# One nanobody, one glutaredoxin, nineteen designs

The target is a bacterial glutaredoxin, one of a family of small proteins that use cysteine chemistry to reduce disulfide bonds. The binder is a nanobody. Both are numbered sequentially along the chains shown, so the nanobody positions do not follow an antibody numbering scheme.

Target sequence: MPETADTKVIVYTTPTCPDCRALKAWLDARGVPFEERDLSDQTVMEEAKARTGVRVAPITLVGEKVFYGTFPSQKPGLAEALGLSKAA

Starting nanobody sequence: QVQLVETGGGLVQAGGSLRLSCAASGSISSIALMGWFRQAPGKEREFVATILWEGGSTYYADSVKGRFTISRDNGKNMVYLQMHSLKPEDTAIYYCAAADFGSITDERDYAYWGQGTQVTVSS

Here is the predicted structure of the unmutated complex.
Amino acid sequence: MPETADTKVIVYTTPTCPDCRALKAWLDARGVPFEERDLSDQTVMEEAKARTGVRVAPITLVGEKVFYGTFPSQKPGLAEALGLSKAA
Amino acid sequence: QVQLVETGGGLVQAGGSLRLSCAASGSISSIALMGWFRQAPGKEREFVATILWEGGSTYYADSVKGRFTISRDNGKNMVYLQMHSLKPEDTAIYYCAAADFGSITDERDYAYWGQGTQVTVSS
Repeated sequence: MPETADTKVIVYTTPTCPDCRALKAWLDARGVPFEERDLSDQTVMEEAKARTGVRVAPITLVGEKVFYGTFPSQKPGLAEALGLSKAA
Repeated sequence: QVQLVETGGGLVQAGGSLRLSCAASGSISSIALMGWFRQAPGKEREFVATILWEGGSTYYADSVKGRFTISRDNGKNMVYLQMHSLKPEDTAIYYCAAADFGSITDERDYAYWGQGTQVTVSS
């Protein structure tokens, strides 16, 4: 069963983050819906820290799976988790 | 607040190596990122490398991958940049920087900065 059909995707970002823009564009190009949360908001930052142990954008949640680091470093794992392993 | 002090800059021949050090002191319990940016003459400051304080994951600019290694000394609040295979293009003022949160590569998210150390690579 494809997990991505019901899987919520959340991306924690900062307002000027270039990697965040690249990650969002990549998801958009592949039709992957996501909710964006702004780490510059202290409540959001504390939420991200509590949920993931990380407060460094971008942070991507795919269901319960956590990815963080630069977009290129996250991309292979994200493609697999979202069922996009042939994406370029 | 947080004070950052760089050491290890200098003059080196192309192909040579240098190791930069950065000591953090002050209110360091909140640091999430610590790393290096550089500014070459006539250019904008650019990301070089950073290490996540928790977990120790490392990230590099494409221009330095395979040549530079960032590391952290556990328990001493020291971050190092080991530079190998240096090129004249690596000539710059190297700045140590740290952030409480933010994005990995965007200097605007780094709140704390050292004074910089000059690295000069001669051909």

Nothing here was measured at the bench: the structures and the effects of the edits all come from a structure prediction model.

In the starting model, all three nanobody loops meet the target. The target's R55, V56 and A57 lie at the center, facing CDR1 and much of CDR3. To one side are the target's Y68, G69, T70 and S73, near CDR2. To the other are T14, T16, C17 and P18, met by the later part of CDR3. Each design below was made from the parent sequence, meaning the best design so far. Edits predicted to be beneficial were carried forward, and all others were dropped.

1. The first design, L33Q + Y59L, is predicted to bind worse than the parent sequence. L33, in CDR1, had rested against the target's V56, while Y59, in CDR2, had covered G69, T70 and S73. The model places neither new side chain reliably. Glutamine is polar where leucine met a greasy valine, and leucine lacks tyrosine's aromatic ring, so either change could plausibly hurt. Because they were made together, the loss can't be assigned to one of them.

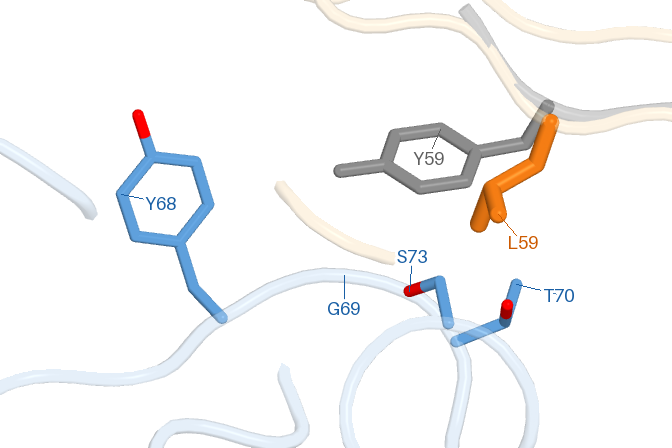
Y59L laid onto the earlier pose, with the old side chain in gray, the new one in orange and the target's Y68, G69, T70 and S73 in blue. Here and below, any dashes link polar atoms that lie close in one sampled model; only those that persist from model to model count as bonds in the text.

2. S103R is predicted to be deleterious. S103 sits in the middle of CDR3, where its small side chain touched the target's C17. The arginine has no dependable position in the model, so any new contacts are unknown. A likely reason for the loss is size: arginine is much longer than serine, and it brings a charge to a spot that had held a small, neutral residue.

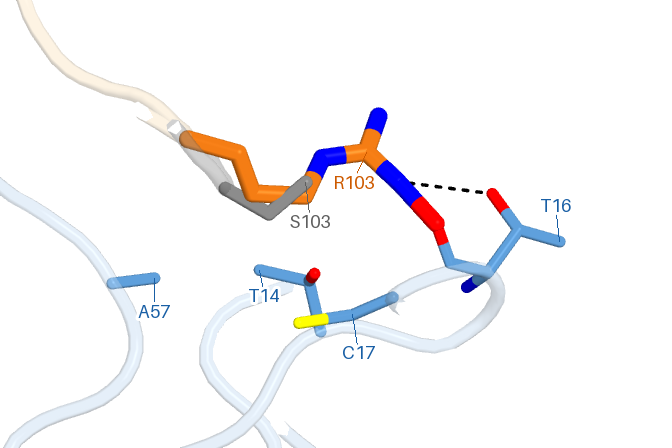
S103R in CDR3, near the target's T14, T16, C17 and A57.

3. G102D comes out far behind in the prediction. G102, also in CDR3, used its backbone to hydrogen-bond with the backbone of the target's R55 and A57. With aspartate there, the model no longer gives a trustworthy placement. Glycine has no side chain, so even a modest one may be hard to fit at a point where the two backbones meet directly.

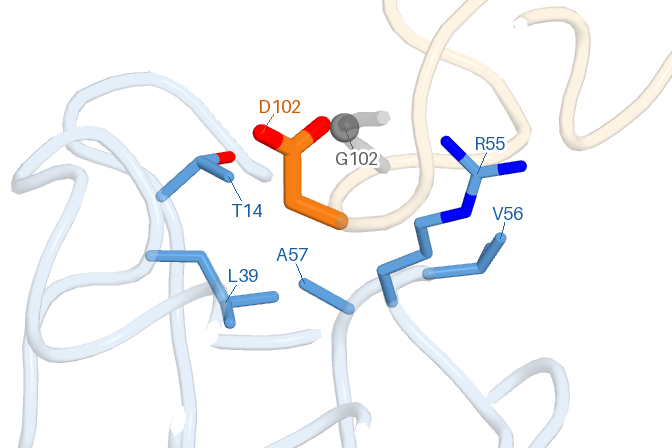
G102D laid onto the earlier pose, beside the target's T14, L39, R55, V56 and A57.

4. Y59R returned to CDR2 with a single edit, and it is predicted to bind worse. Y59 had lain against the target's G69, T70 and S73, and the replacement arginine is not placed with any certainty. Arginine is long enough to reach this patch, but it is charged and has no aromatic ring. The loss would fit a site that favors a flat, largely nonpolar surface.

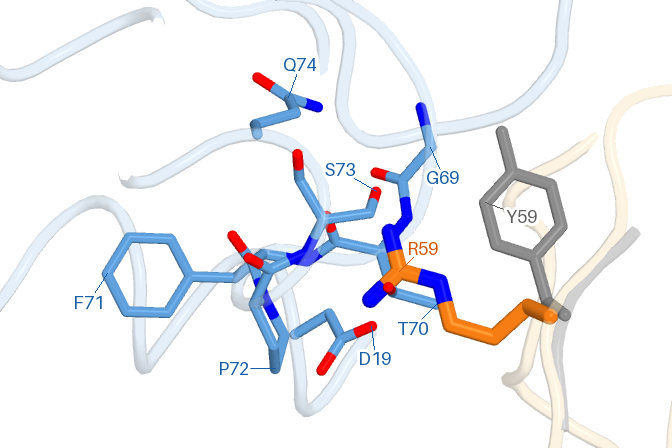
Y59R laid onto the earlier pose, with the target's D19, G69, T70, F71, P72, S73 and Q74.

5. F101A + G102V, two neighboring edits in CDR3, is predicted to be strongly deleterious. F101 had packed against the target's S40 and R55, and G102 had made its backbone bonds to R55 and A57. Neither replacement has a reliable position. Alanine gives up most of phenylalanine's surface, and valine adds bulk where there was none. Either could contribute, and this design cannot separate them.

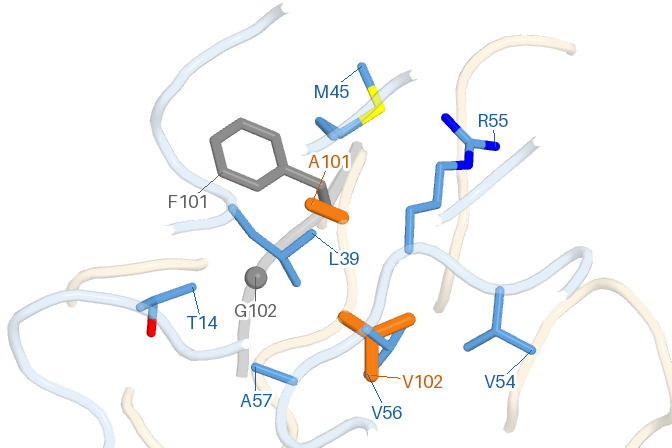
F101A and G102V laid onto the earlier pose, around the target's T14, L39, M45, V54, R55, V56 and A57.

6. D100Q is predicted to be neutral. D100, at the start of this CDR3 stretch, had a backbone hydrogen bond to the target's R55. In the new model that bond is gone, and Q100 makes only slight contact with the same arginine. The edit also removes a negative charge close to a positive one, yet the prediction hardly moves. The contacts alone don't explain why the loss costs so little.

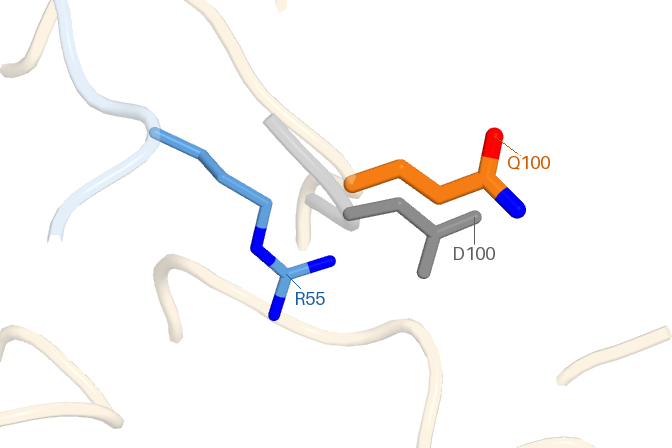
D100Q in CDR3, next to the target's R55.

7. G102L is predicted to bind much worse than the parent sequence. It replaced the same CDR3 glycine, whose backbone had bonded with that of the target's R55 and A57, with a large nonpolar residue. The model does not settle on a position for the leucine. Greasiness evidently brings no rescue in the prediction, which again suggests that a side chain of any kind is the difficulty here.

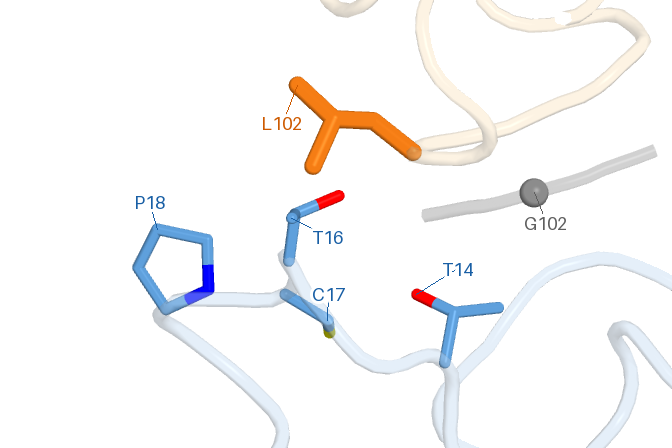
G102L in CDR3, with the target's T14, T16, C17 and P18.

8. L52I is a gentle edit in CDR2, and its predicted effect is too small to call. L52 had nestled against the target's V56 and Y68, and I52 touches the same two residues. Leucine and isoleucine are equally nonpolar and have the same number of atoms, so a near-tie is what the chemistry would lead one to expect.

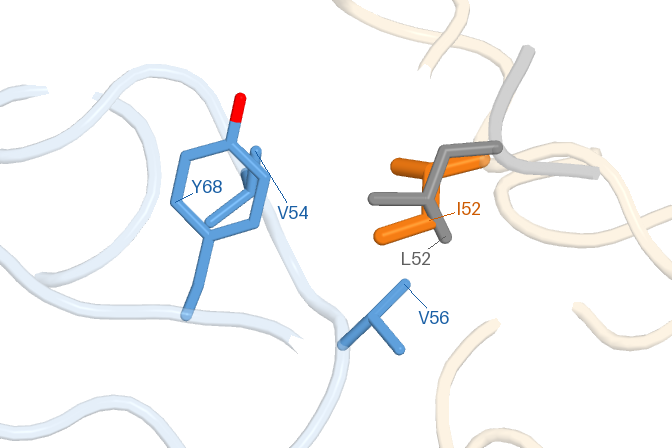
L52I in CDR2, against the target's V54, V56 and Y68.

9. Y59W is predicted to be beneficial, and it became the new parent sequence. The tyrosine had covered the target's G69, T70 and S73. The tryptophan lies against Y68, G69 and T70, and nearby S57 of the nanobody gains a hydrogen bond to Y68. A reasonable inference is that tryptophan keeps the aromatic character of tyrosine while offering a larger surface to this side of the target.

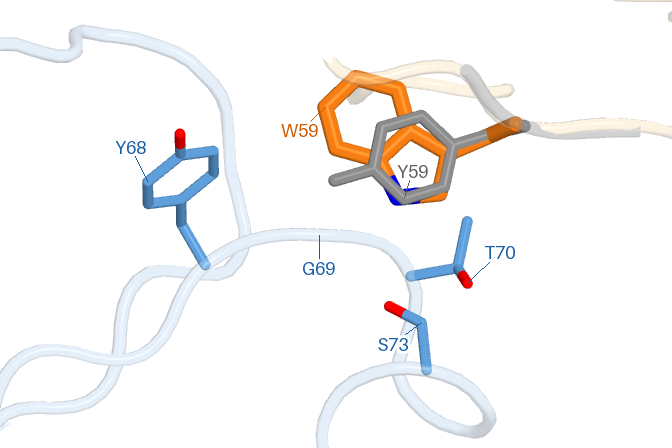
Y59W in CDR2, with the target's Y68, G69, T70 and S73.

10. A32G + I104V comes out far ahead in the prediction, and both edits were carried forward. A32, in CDR1, had packed against the target's R55, and G32 scarcely meets it. I104, in CDR3, had touched V56, A57 and G69 and shared a backbone bond with A57, whereas V104 leans on T70. Elsewhere, D100 gains a salt bridge with the target's K49, W59 reaches V56, and S29 takes over a backbone bond to R55 as S30 and D100 lose theirs. Trimming two side chains may have let the loops resettle, but the contributions of the two edits remain unseparated.

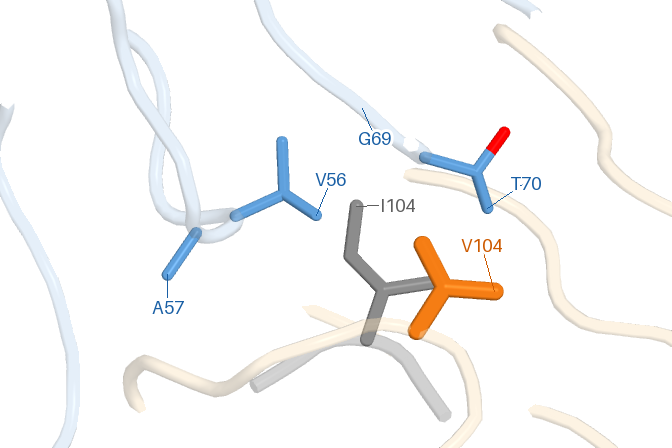
I104V in CDR3, near the target's V56, A57, G69 and T70.

11. D106V is predicted to be neutral. D106, late in CDR3, had hydrogen-bonded to the target's T16 and packed on T16 and P18. V106 only grazes T16, C17 and P18. The neighboring R108 and D109 also lose hydrogen bonds, to T16 and T14, while F101 picks up contact with V54. Valine cannot replace aspartate's polar interactions, so a penalty might have been expected, and the contacts don't explain its absence.

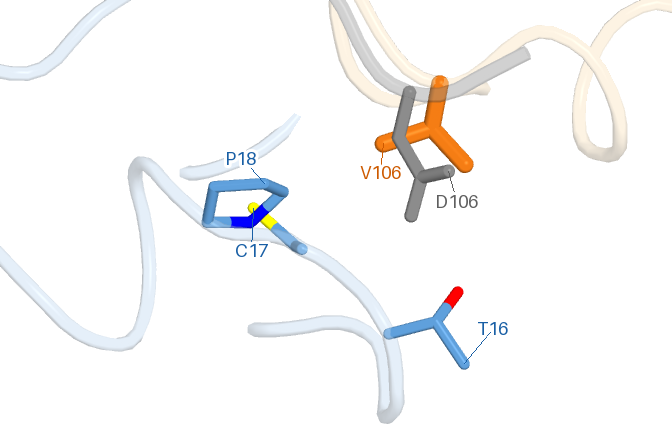
D106V in CDR3, beside the target's T16, C17 and P18.

12. I31Y + T105N is predicted to be strongly deleterious. I31, in CDR1, had a backbone hydrogen bond to the target's R55, and Y31 makes little contact there. T105, in CDR3, had hydrogen-bonded to D19, and N105 just brushes D19 and T70. The salt bridges from D100 to K49 and R55 disappear too, as does W59's contact with V56. Tyrosine's extra bulk may have disturbed CDR1, but with two edits the blame stays shared.

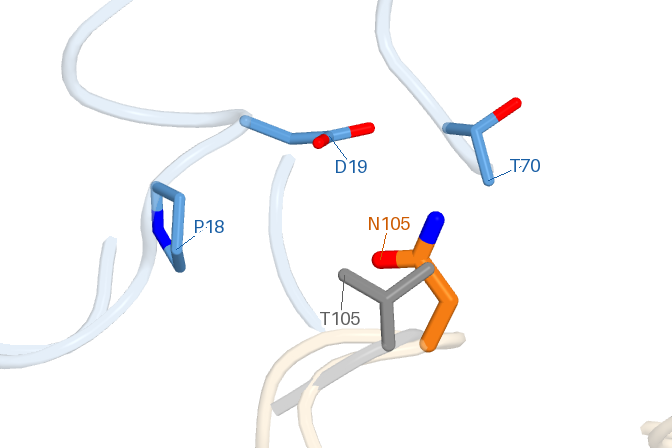
T105N in CDR3, with the target's P18, D19 and T70.

13. W59L + T105Y comes out far behind in the prediction. W59 had by now covered the target's V56, Y68, G69 and T70 and hydrogen-bonded to S73, while T105 had hydrogen-bonded to D19. Neither new side chain is placed reliably. Leucine has no aromatic ring and cannot form tryptophan's side-chain hydrogen bond, which would fit a loss, though the swap at T105 may matter as well.

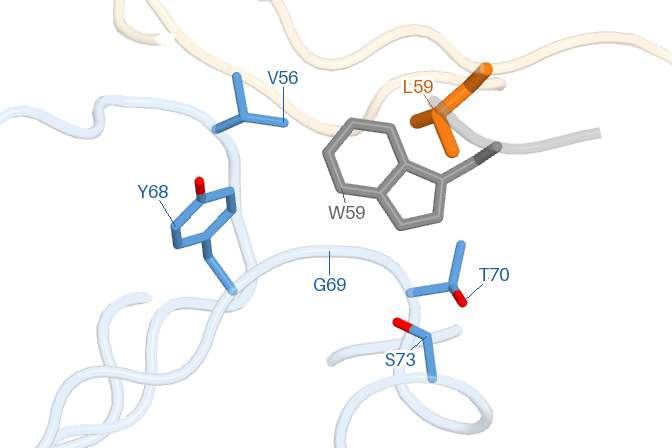
W59L in CDR2, around the target's V56, Y68, G69, T70 and S73.

14. F101W is predicted to bind worse. In the parent sequence, F101 filled a broad nonpolar area of the target, touching L39, M45, A48, K49, R55, V56 and I59. The tryptophan keeps L39, M45, K49 and R55 and adds V54, but loses A48, V56 and I59. W59's contact with V56 and the D100 salt bridge with K49 also go. Tryptophan is larger than phenylalanine, and may simply be too big for this spot.

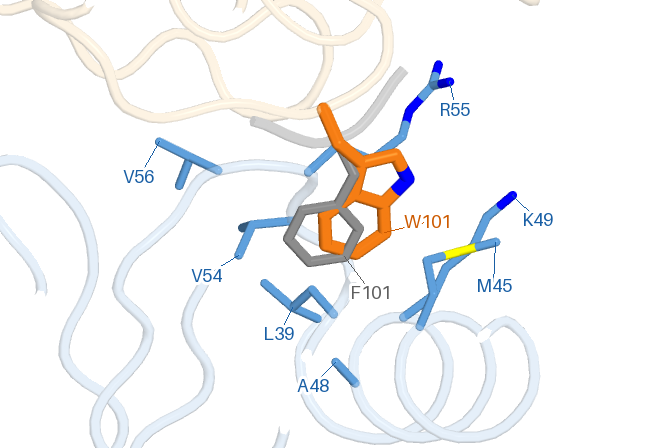
F101W in CDR3, against the target's L39, M45, A48, K49, V54, R55 and V56.

15. F101G, at the same position, is predicted to be strongly deleterious. It takes away the whole side chain that had touched the target's L39, M45, A48, K49, R55, V56 and I59, and the model offers no dependable placement for what is left. Glycine has nothing with which to fill that nonpolar area, so the size of the predicted loss is easy to rationalize.

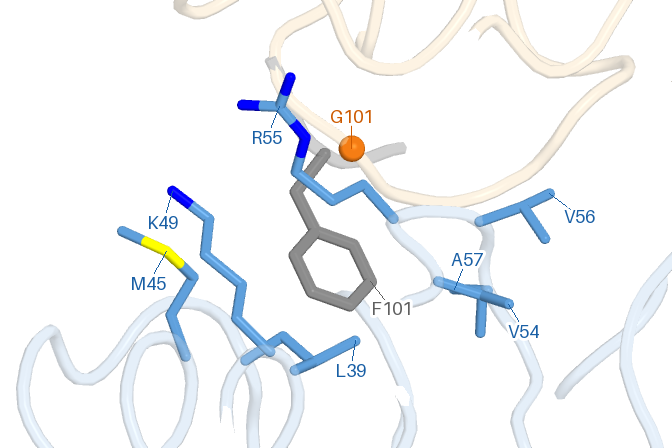
F101G laid onto the earlier pose, near the target's L39, M45, K49, V54, R55, V56 and A57.

16. I31W is predicted to be much worse than the parent sequence, this time with CDR1 edited alone. I31's backbone hydrogen bond to the target's R55 is lost. W31 does make new contacts, with K49, G53 and R55, but S29 loses its own backbone bond to R55, W59 loses V56, and D100 loses its salt bridge with K49. The likely lesson is that a bulky aromatic here gains surface at the expense of the surrounding interface.

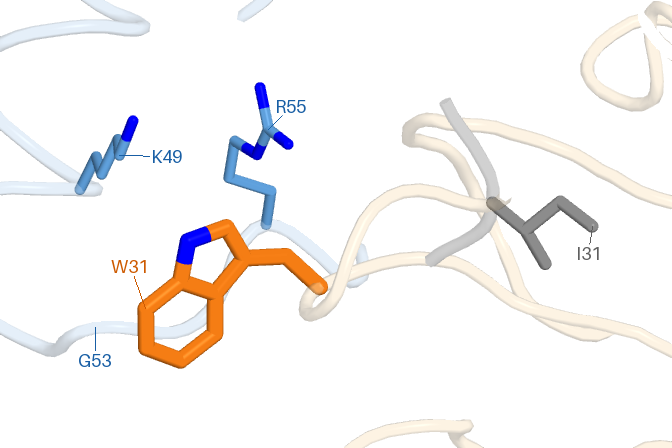
I31W in CDR1, with the old binder laid onto the new pose beside the target's K49, G53 and R55.

17. L33I is predicted to be beneficial, and it replaced the parent sequence. L33, in CDR1, had rested on the target's V56, and I33 does the same. The listed contacts are identical, so they don't explain the gain. At most, one can infer that isoleucine's branched shape suits this nonpolar spot slightly differently from leucine's.

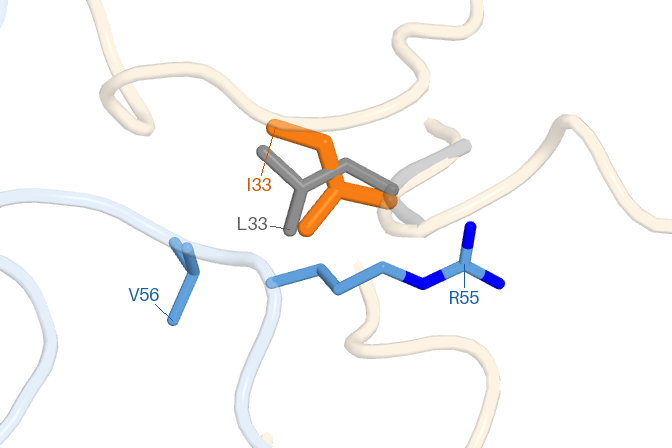
L33I in CDR1, next to the target's R55 and V56.

18. G102N + S103A is predicted to be strongly deleterious. G102 had kept its backbone bond to the backbone of the target's A57, and S103 had touched C17 and A57. Neither replacement is positioned with any assurance. Serine to alanine is a small change, whereas asparagine puts a side chain where there was none. That makes the glycine edit the likelier culprit, but this design does not prove it.

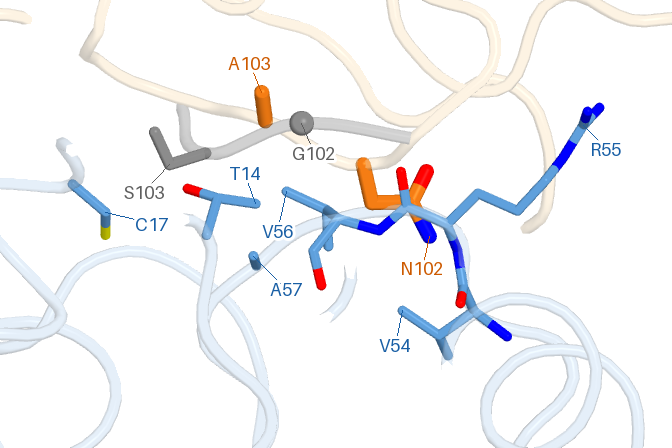
G102N and S103A laid onto the earlier pose, with the target's T14, C17, V54, R55, V56 and A57.

19. W59Y is predicted to bind far worse. W59 had covered the target's V56, Y68, G69 and T70 and hydrogen-bonded to S73. Y59 keeps only G69 and T70. S57 also loses its hydrogen bond to Y68, and S103 its contact with A57, while G102 regains a backbone bond to R55. The smaller aromatic ring probably leaves part of this surface uncovered.

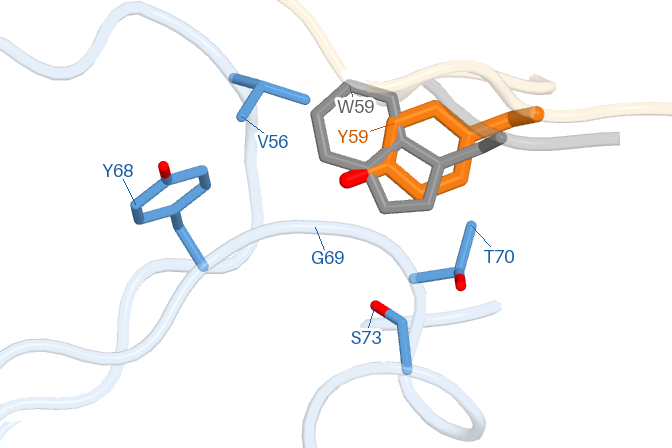
W59Y in CDR2, with the target's V56, Y68, G69, T70 and S73.

The best design overall is therefore the one from paragraph 17, which differs from the start by A32G, L33I, Y59W and I104V. It is predicted to bind far better than the starting nanobody, though whether it binds at all is unknown.

Final nanobody sequence: QVQLVETGGGLVQAGGSLRLSCAASGSISSIGIMGWFRQAPGKEREFVATILWEGGSTWYADSVKGRFTISRDNGKNMVYLQMHSLKPEDTAIYYCAAADFGSVTDERDYAYWGQGTQVTVSS

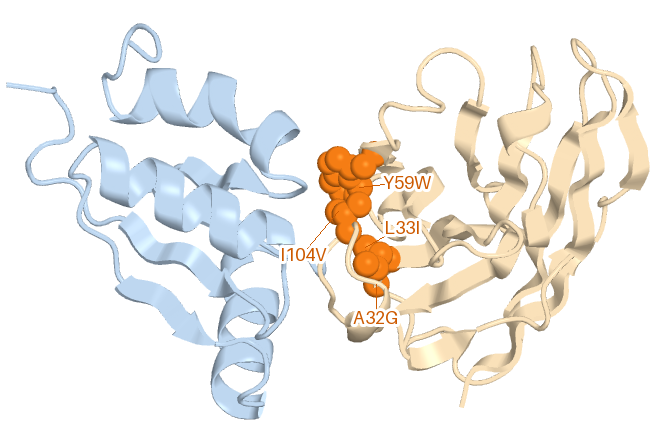
The whole final complex, with the target in pale blue, the nanobody in pale orange and the side chains that differ from the start, at A32G, L33I, Y59W and I104V, as orange spheres.

What does this target want from a binder? The predictions favor a large aromatic side chain at position 59, spread over the target's V56, Y68, G69 and T70. Tryptophan did best, tyrosine came behind it, and arginine did worse than tyrosine. Leucine also fell short, though only ever alongside another edit. Position 101 calls for phenylalanine, set among L39, M45, A48, V56 and I59: tryptophan was worse and glycine much worse.

Position 102 is best left as glycine, with its backbone free to meet that of the target. Aspartate and leucine each failed badly alone, and valine and asparagine failed in pairs. Next to it, position 103 should stay small, since arginine was predicted to hurt, while alanine remains untested on its own.

In CDR1, position 31 should avoid bulky aromatics. Tryptophan alone was strongly unfavorable, and tyrosine was part of a pair that fared just as badly. Position 33 favors a nonpolar side chain against V56, with isoleucine ahead of leucine, and position 52 accepts either of those two. Glycine at 32 and valine at 104 are worth keeping together, because their separate effects are unknown.

Some contacts matter less than they appear to. Position 106 tolerated the loss of its hydrogen bond, and position 100 tolerated glutamine, although that was tried before its aspartate formed salt bridges with K49 and R55. Threonine at 105 is a sensible default, but its own contribution was never isolated.